Substitutions in a minibinder against a bacterial STAS-like domain-containing protein

Target sequence: MKIVVSEILKSPIAAFHNEGLEVFSALEQAFKSHQLMEISFEGINRCSTQFLNASIGKMYLLFDPKQIDNLLKINFASLPHLAEKIEEVKENAINSKEYDSLIENAIA

Starting binder, 80 residues: SRNKAILNAVFKVLGDAGLATAEMAEIAVRIDEMDEPDEEIVNDLINAISKRLKEVKDPKKKKILRKAREIVREVLREVQ

Folding the sequences together gives this model.
């Protein structure tokens, strides 16, 4: 299943949280159906951290990163700094989940 | 930063209400790339909200835009 961000948003700019949730909904549906999926940033010129946190970041916050990595391919569409920004969003979501769990266990 | 968090909350509220514009999207991504919003970009957002207020007829949506603009004006005072 191919998810084209610019076609969902009908915009060259992916900026807002609600837009990120629209993309997340498509990703979640494909993921829960165990479908191979590609998210493509073709047609996107600029992309905010708020959008990415609400879309790709939310996947890594809610689901097992290994399972996501097995099913999800990312097409960065000639936006070279996007790969770095997405990797940061991914790591922050994963570390946030692990940190919260460790703190809760240490306190309990 | 605290000012970035406030402005990002404004963008979320406006987006959720169907009030965000392409101009606001440009401003949002530029703020995302800054360590701290400056006076110029905060003024640009105030002006973008004011433009949107002229277009909107729904009193409930106008109230959201006016409140958002008030919050952004508070941020402007903090960065001046």
């Amino acid at each position: 299943m191919k998810i084209v961000v610019s076609e969902i948003l009908k915009s060259p700019i992916a900026a807002f949280h609600n837009e990120g949730l629209e993309v997340f909904s498509a990703l979640e549906q494909a993921f829960k159906s165990h479908q191979l999926m590609e998210i493509s940033f073709e047609g996107i010129n600029r992309c905010s951290t708020q959008f990415l946190n609400a879309s790709i970041g939310k996947m890594y916050l809610l689901f097992d990163p290994k399972q996501i990595d097995n099913l999800l391919k990312i097409n960065f569409a000639s936006l070279p700094h996007l790969a770095e920004k997405i990797e940061e969003v991914k790591e922050n979501a994963i570390n946030s989940k692990e940190y919260d769990s460790l703190i809760e266990n240490a306190i309990a | 930063s605290r000012n970035k968090a406030i402005l990002n909350a404004v963008f979320k509220v406006l987006g959720d209400a169907g009030l965000a514009t392409a101009e606001m999207a440009e401003i949002a991504v530029r703020i995302d790339e800054m360590d701290e919003p400056d006076e110029e970009i905060v003024n640009d957002l105030i002006n973008a909200i004011s433009k949107r207020l002229k277009e909107v007829k729904d009193p409930k949506k106008k109230k959201i835009l006016r409140k958002a603009r008030e919050i952004v004006r508070e941020v402007l005072r903090e960065v001046q």

All structures and binding outcomes here come from computation, and none has been measured.

Mutant 1. G15R alters a glycine in the binder's first helix that only grazes target Asn18. Swapping it in is predicted to leave a far weaker binder than the template, meaning the best design so far, here the starting one. No reliable bound pose emerges. Glycine has no side chain, so there may be no room for a long, charged arginine.

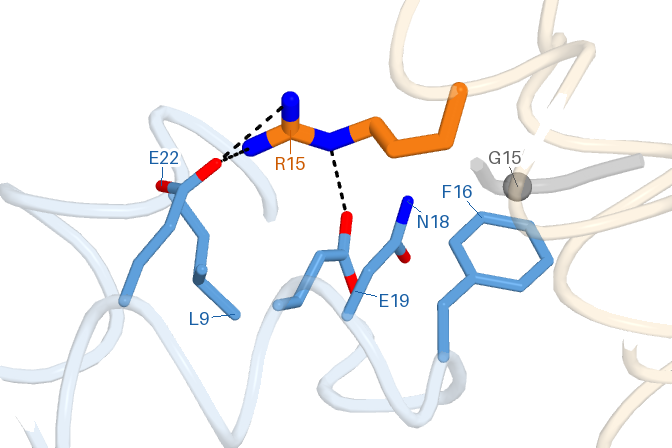
G15R near target Phe16, Asn18 and Glu19, with the old residue in gray, the new in orange and target residues in blue. In every panel, a dashed line is a polar contact in that particular model; the text follows the consensus of the predictions, so the two can differ.

Mutant 2. A20V/E33D changes the binder's loop residue Ala20, which rests against target Phe16, and Glu33 in helix 2, which forms a salt bridge with target Arg46. Grafting the pair onto the template leaves its predicted grip about the same, and the template stays. Val20 still meets Phe16, while Asp33 pairs with both Arg46 and target Lys85. Each substitution preserves the original chemistry, which may explain the tolerance.

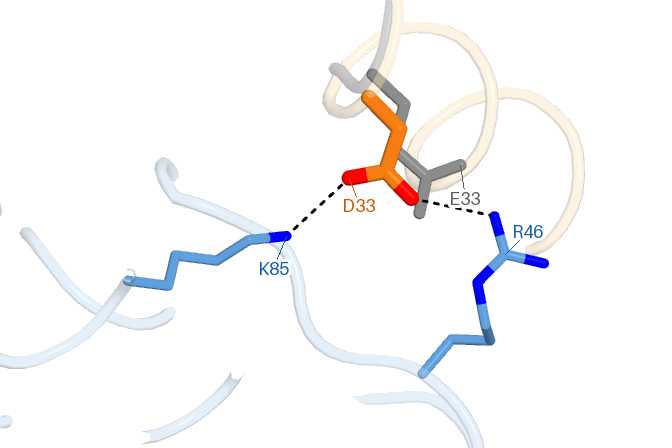
E33D with target Arg46 and Lys85.

Mutant 3. V29F/E33S replaces binder Val29, nestled against target Ala15, Arg46 and Ser48, and Glu33, the partner of Arg46. Predicted binding falls far below the template's, with no dependable pose. The phenylalanine may be too large, and serine cannot make a salt bridge, but the two effects cannot be separated.

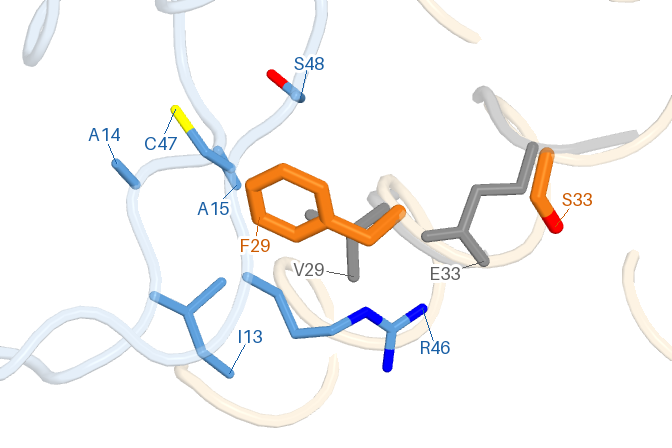
V29F/E33S laid onto the template's pose, near target Ala15, Arg46 and Ser48.

Mutant 4. K12F/L45I changes binder Lys12, which lies against target His17, and Leu45 in helix 3, which has no steady target contact. The change hurts predicted binding badly, and the complex cannot be placed with confidence. A rigid ring may fit beside His17 less well than a flexible lysine, or the branched isoleucine may disturb the binder's own packing.

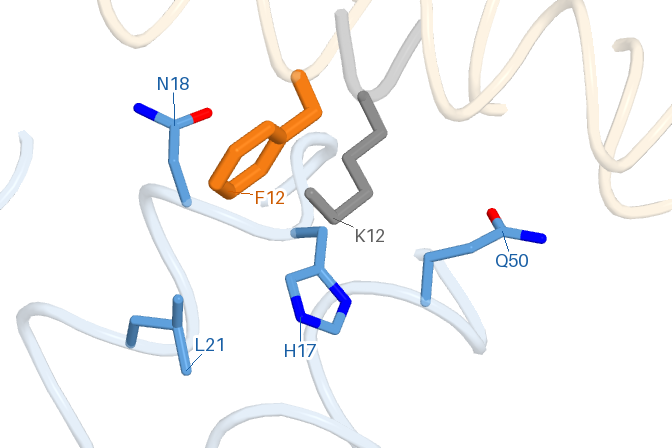
K12F near target His17, Asn18 and Gln50.

Mutant 5. D16N removes the charge from binder Asp16 in helix 1, which brushes target Asn18. The swap is expected to give a much weaker binder. Asn16 makes the same glancing contact, so the contacts do not explain the loss.

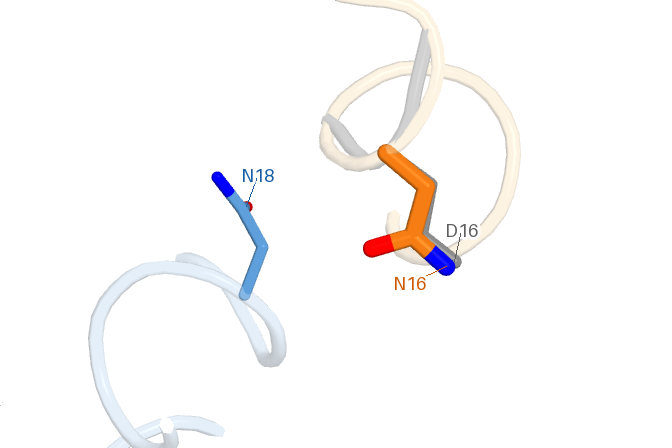
D16N beside target Asn18.

Mutant 6. A25Y enlarges binder Ala25 in helix 2, which sits against target Ile13 and Phe16. Grafting it onto the template greatly loosens the modelled grip, and no convincing pose remains. Alanine probably lets the helix lie close to these hydrophobic residues, leaving no space for a tyrosine ring.

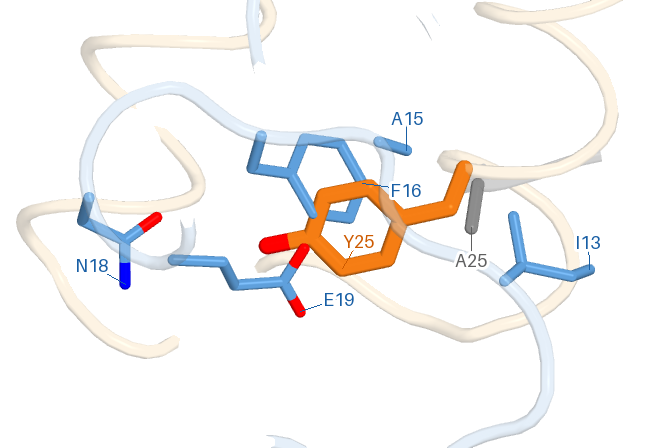
A25Y laid onto the template's pose, near target Ile13, Ala15 and Phe16.

Mutant 7. K60E/I71T changes two residues in the binder's fourth helix, neither in steady contact with the target. Predicted binding rises, and this mutant becomes the template. The new residues make no steady contact either. An indirect effect on the binder's fold or charge is possible, but the contacts offer no explanation, and neither substitution can take the credit alone.

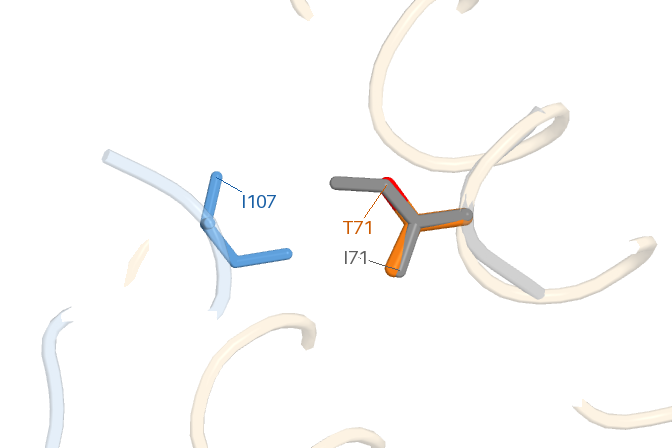
I71T with target Ile107, the previous binder laid onto the new pose.

Mutant 8. F11Y/E33D alters binder Phe11 in helix 1, which packs against target Phe16, and Glu33, paired with target Arg46. The change is very damaging to predicted binding. Yet Tyr11 still meets Phe16, and Asp33 still bridges to Arg46. Since Asp33 is tolerated in mutant 2, suspicion falls on tyrosine's polar hydroxyl in a hydrophobic setting, though it is not tested alone.

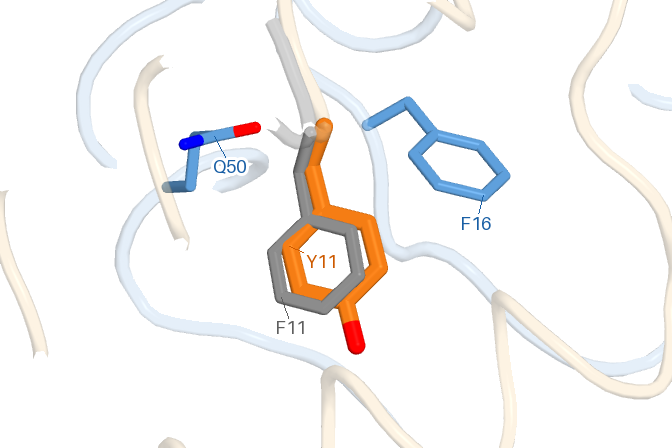
F11Y near target Phe16 and Gln50.

Mutant 9. N8K replaces binder Asn8 in helix 1, whose backbone hydrogen-bonds to target Gln50. Swapping it in leaves a weaker binder in the prediction. Lys8 keeps that bond and adds one to target Thr49, so the contacts alone do not account for the decline. An extra hydrogen bond need not pay off, perhaps because confining a flexible, charged side chain has its own cost.

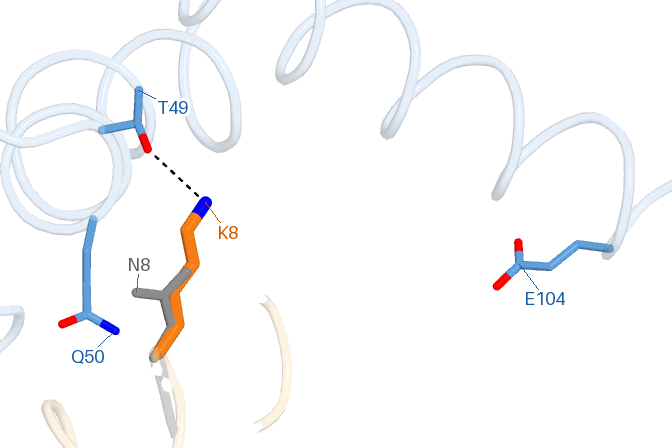
N8K near target Thr49, Gln50 and Glu104.

Mutant 10. M24N/E33R changes binder Met24 in helix 2, at the fringe of target Phe16, and reverses the charge of Glu33 opposite target Arg46. Grafted onto the template, the pair loosens its predicted grip. Asn24 now packs against Phe16, but Arg33 brings a positive charge close to Arg46, and binder Val29 loses contact with target Ser48. Repulsion in place of a salt bridge is the likeliest cause, although Asn24 may contribute.

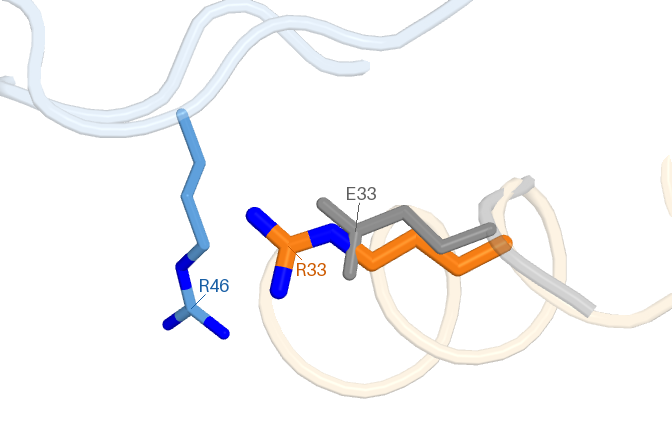
E33R beside target Arg46.

Mutant 11. A25I puts a branched hydrophobic residue in place of binder Ala25, against target Ile13 and Phe16. Computed binding drops steeply, and no trustworthy pose is found. Isoleucine matches the chemistry of these neighbors, yet fares as poorly as tyrosine, which suggests that size is the constraint.

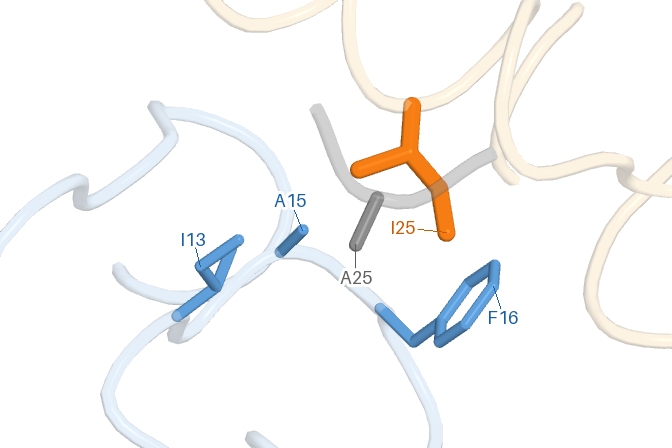
A25I near target Ile13, Ala15 and Phe16.

Mutant 12. A20D introduces a charge at binder Ala20, the loop residue touching target Phe16. The change severely hurts predicted binding and leaves the pose uncertain. The similarly sized valine is accepted in mutant 2, so the problem is probably a carboxylate pressed against a nonpolar ring and partly cut off from water.

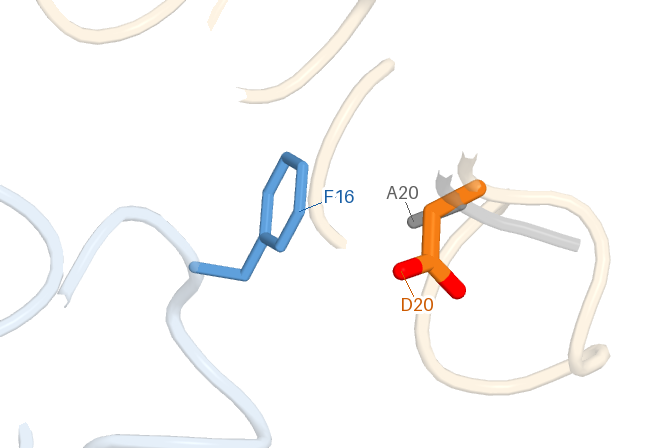
A20D beside target Phe16.

Mutant 13. A28H enlarges binder Ala28 in helix 2, which only just reaches target Ala15 and Phe16. Swapping it in is predicted to make a stronger binder, and this mutant becomes the template. His28 packs against target Ala15, Phe16 and Gln50, and hydrogen-bonds to Gln50 and the Ala15 backbone. The imidazole ring seems to fill an empty space while offering polar atoms to the partners around it.

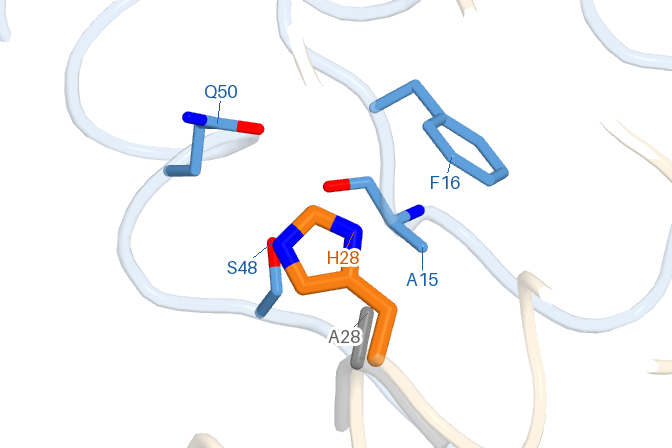
A28H among target Ala15, Phe16, Ser48 and Gln50.

Mutant 14. H28N/D32E alters binder His28, with its contacts to target Ala15, Phe16 and Gln50, and Asp32 in helix 2. Asp32 packs against target Ser48 and Thr49, hydrogen-bonds to the side chain and backbone of Thr49, and forms a salt bridge with target Lys85. Grafting on the pair weakens the modelled grip. Glu32 keeps all those interactions, but Asn28 holds only Ala15, and binder Val29 loses target Ser48. The missing ring is a plausible cause, though the longer Glu32 could also shift the helix.

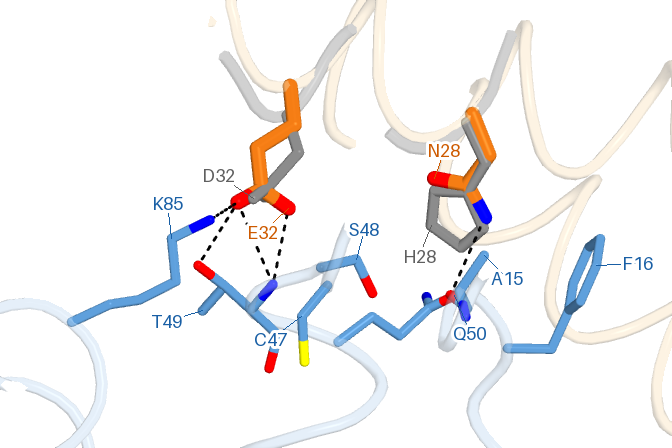
H28N/D32E near target Ala15, Phe16, Thr49, Gln50 and Lys85.

Mutant 15. F11L/K12L replaces binder Phe11, against target Phe16, and Lys12, against target His17. Predicted binding goes down relative to the template. Both leucines keep their partners, so the contacts give no clear reason. Leu11 may cover Phe16 less well than an aromatic ring, or position 12 may prefer a polar tip, either of which would fit the earlier mutants.

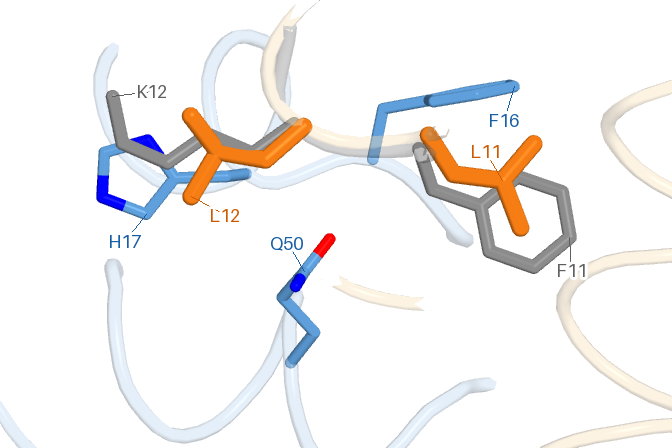
F11L/K12L near target Phe16, His17 and Gln50.

Mutant 16. E26L/E33D changes both binder glutamates that pair with target Arg46; Glu26, in helix 2, also touches target Ile13. The change is roughly neutral for predicted binding, and the template stays. Leu26 keeps Ile13 but gives up the salt bridge, while Asp33 pairs with Arg46 and target Lys85. Binder Val29 gains a backbone hydrogen bond to Arg46 and a contact with target Cys47. These gains may offset the lost bridge, or that bridge may matter little.

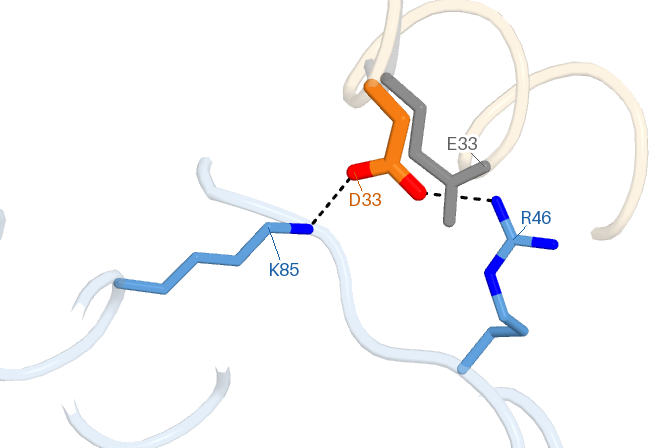
E33D with target Arg46 and Lys85.

Mutant 17. R30K replaces binder Arg30 in helix 2, which scarcely reaches target Arg46. Swapping it in is expected to leave an about equally good binder, so it is not adopted. Lys30 is just as peripheral and carries the same charge, which probably explains why little changes.

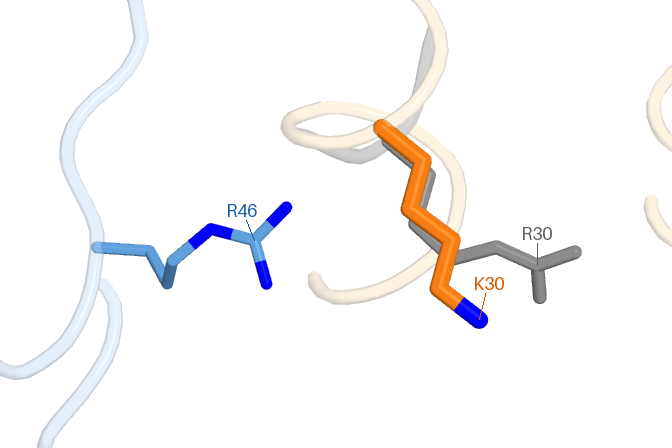
R30K near target Arg46.

The best design is mutant 13, which carries A28H/K60E/I71T. It has a confidently modelled interface and is predicted to bind far better than the starting binder.

Final sequence: SRNKAILNAVFKVLGDAGLATAEMAEIHVRIDEMDEPDEEIVNDLINAISKRLKEVKDPEKKKILRKARETVREVLREVQ

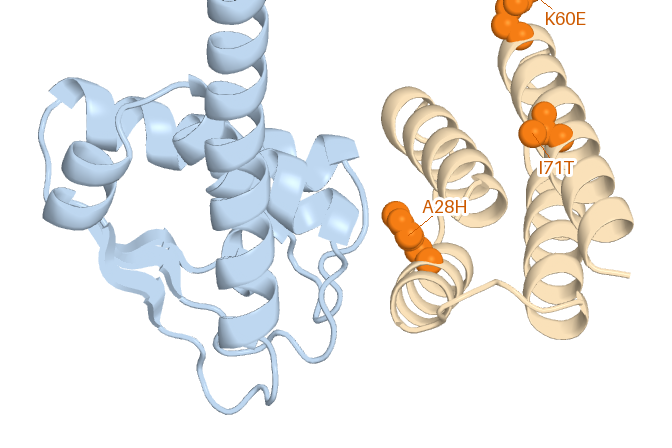
The whole final complex, with the target in pale blue, the binder in pale orange and side chains that differ from the start as orange spheres.

The predictions favor a binder that surrounds target Phe16 with closely fitted side chains: phenylalanine at binder position 11, a small nonpolar residue at 20 and alanine at 25. Histidine is favored at 28, where it combines packing with hydrogen bonds to target Ala15 and Gln50. Binder Val29 covers target Ile13, Ala15, Arg46 and Ser48, while acidic residues at 32 and 33 meet target Thr49, Lys85 and Arg46. Aspartate appears acceptable at 33, and the salt bridge from binder Glu26 looks dispensable in its company.

In helix 1, the predictions favor keeping Asn8, Lys12, Gly15 and Asp16, though the last two hardly touch the target. They also favor the Glu60/Thr71 pair in helix 4, for reasons the contacts do not reveal. They argue against bulk at binder positions 15 and 25, a negative charge at 20 and lysine at 8. Less certainly, since these come only in paired substitutions, they argue against tyrosine at 11, phenylalanine at 29 and a positive charge at 33, facing target Arg46.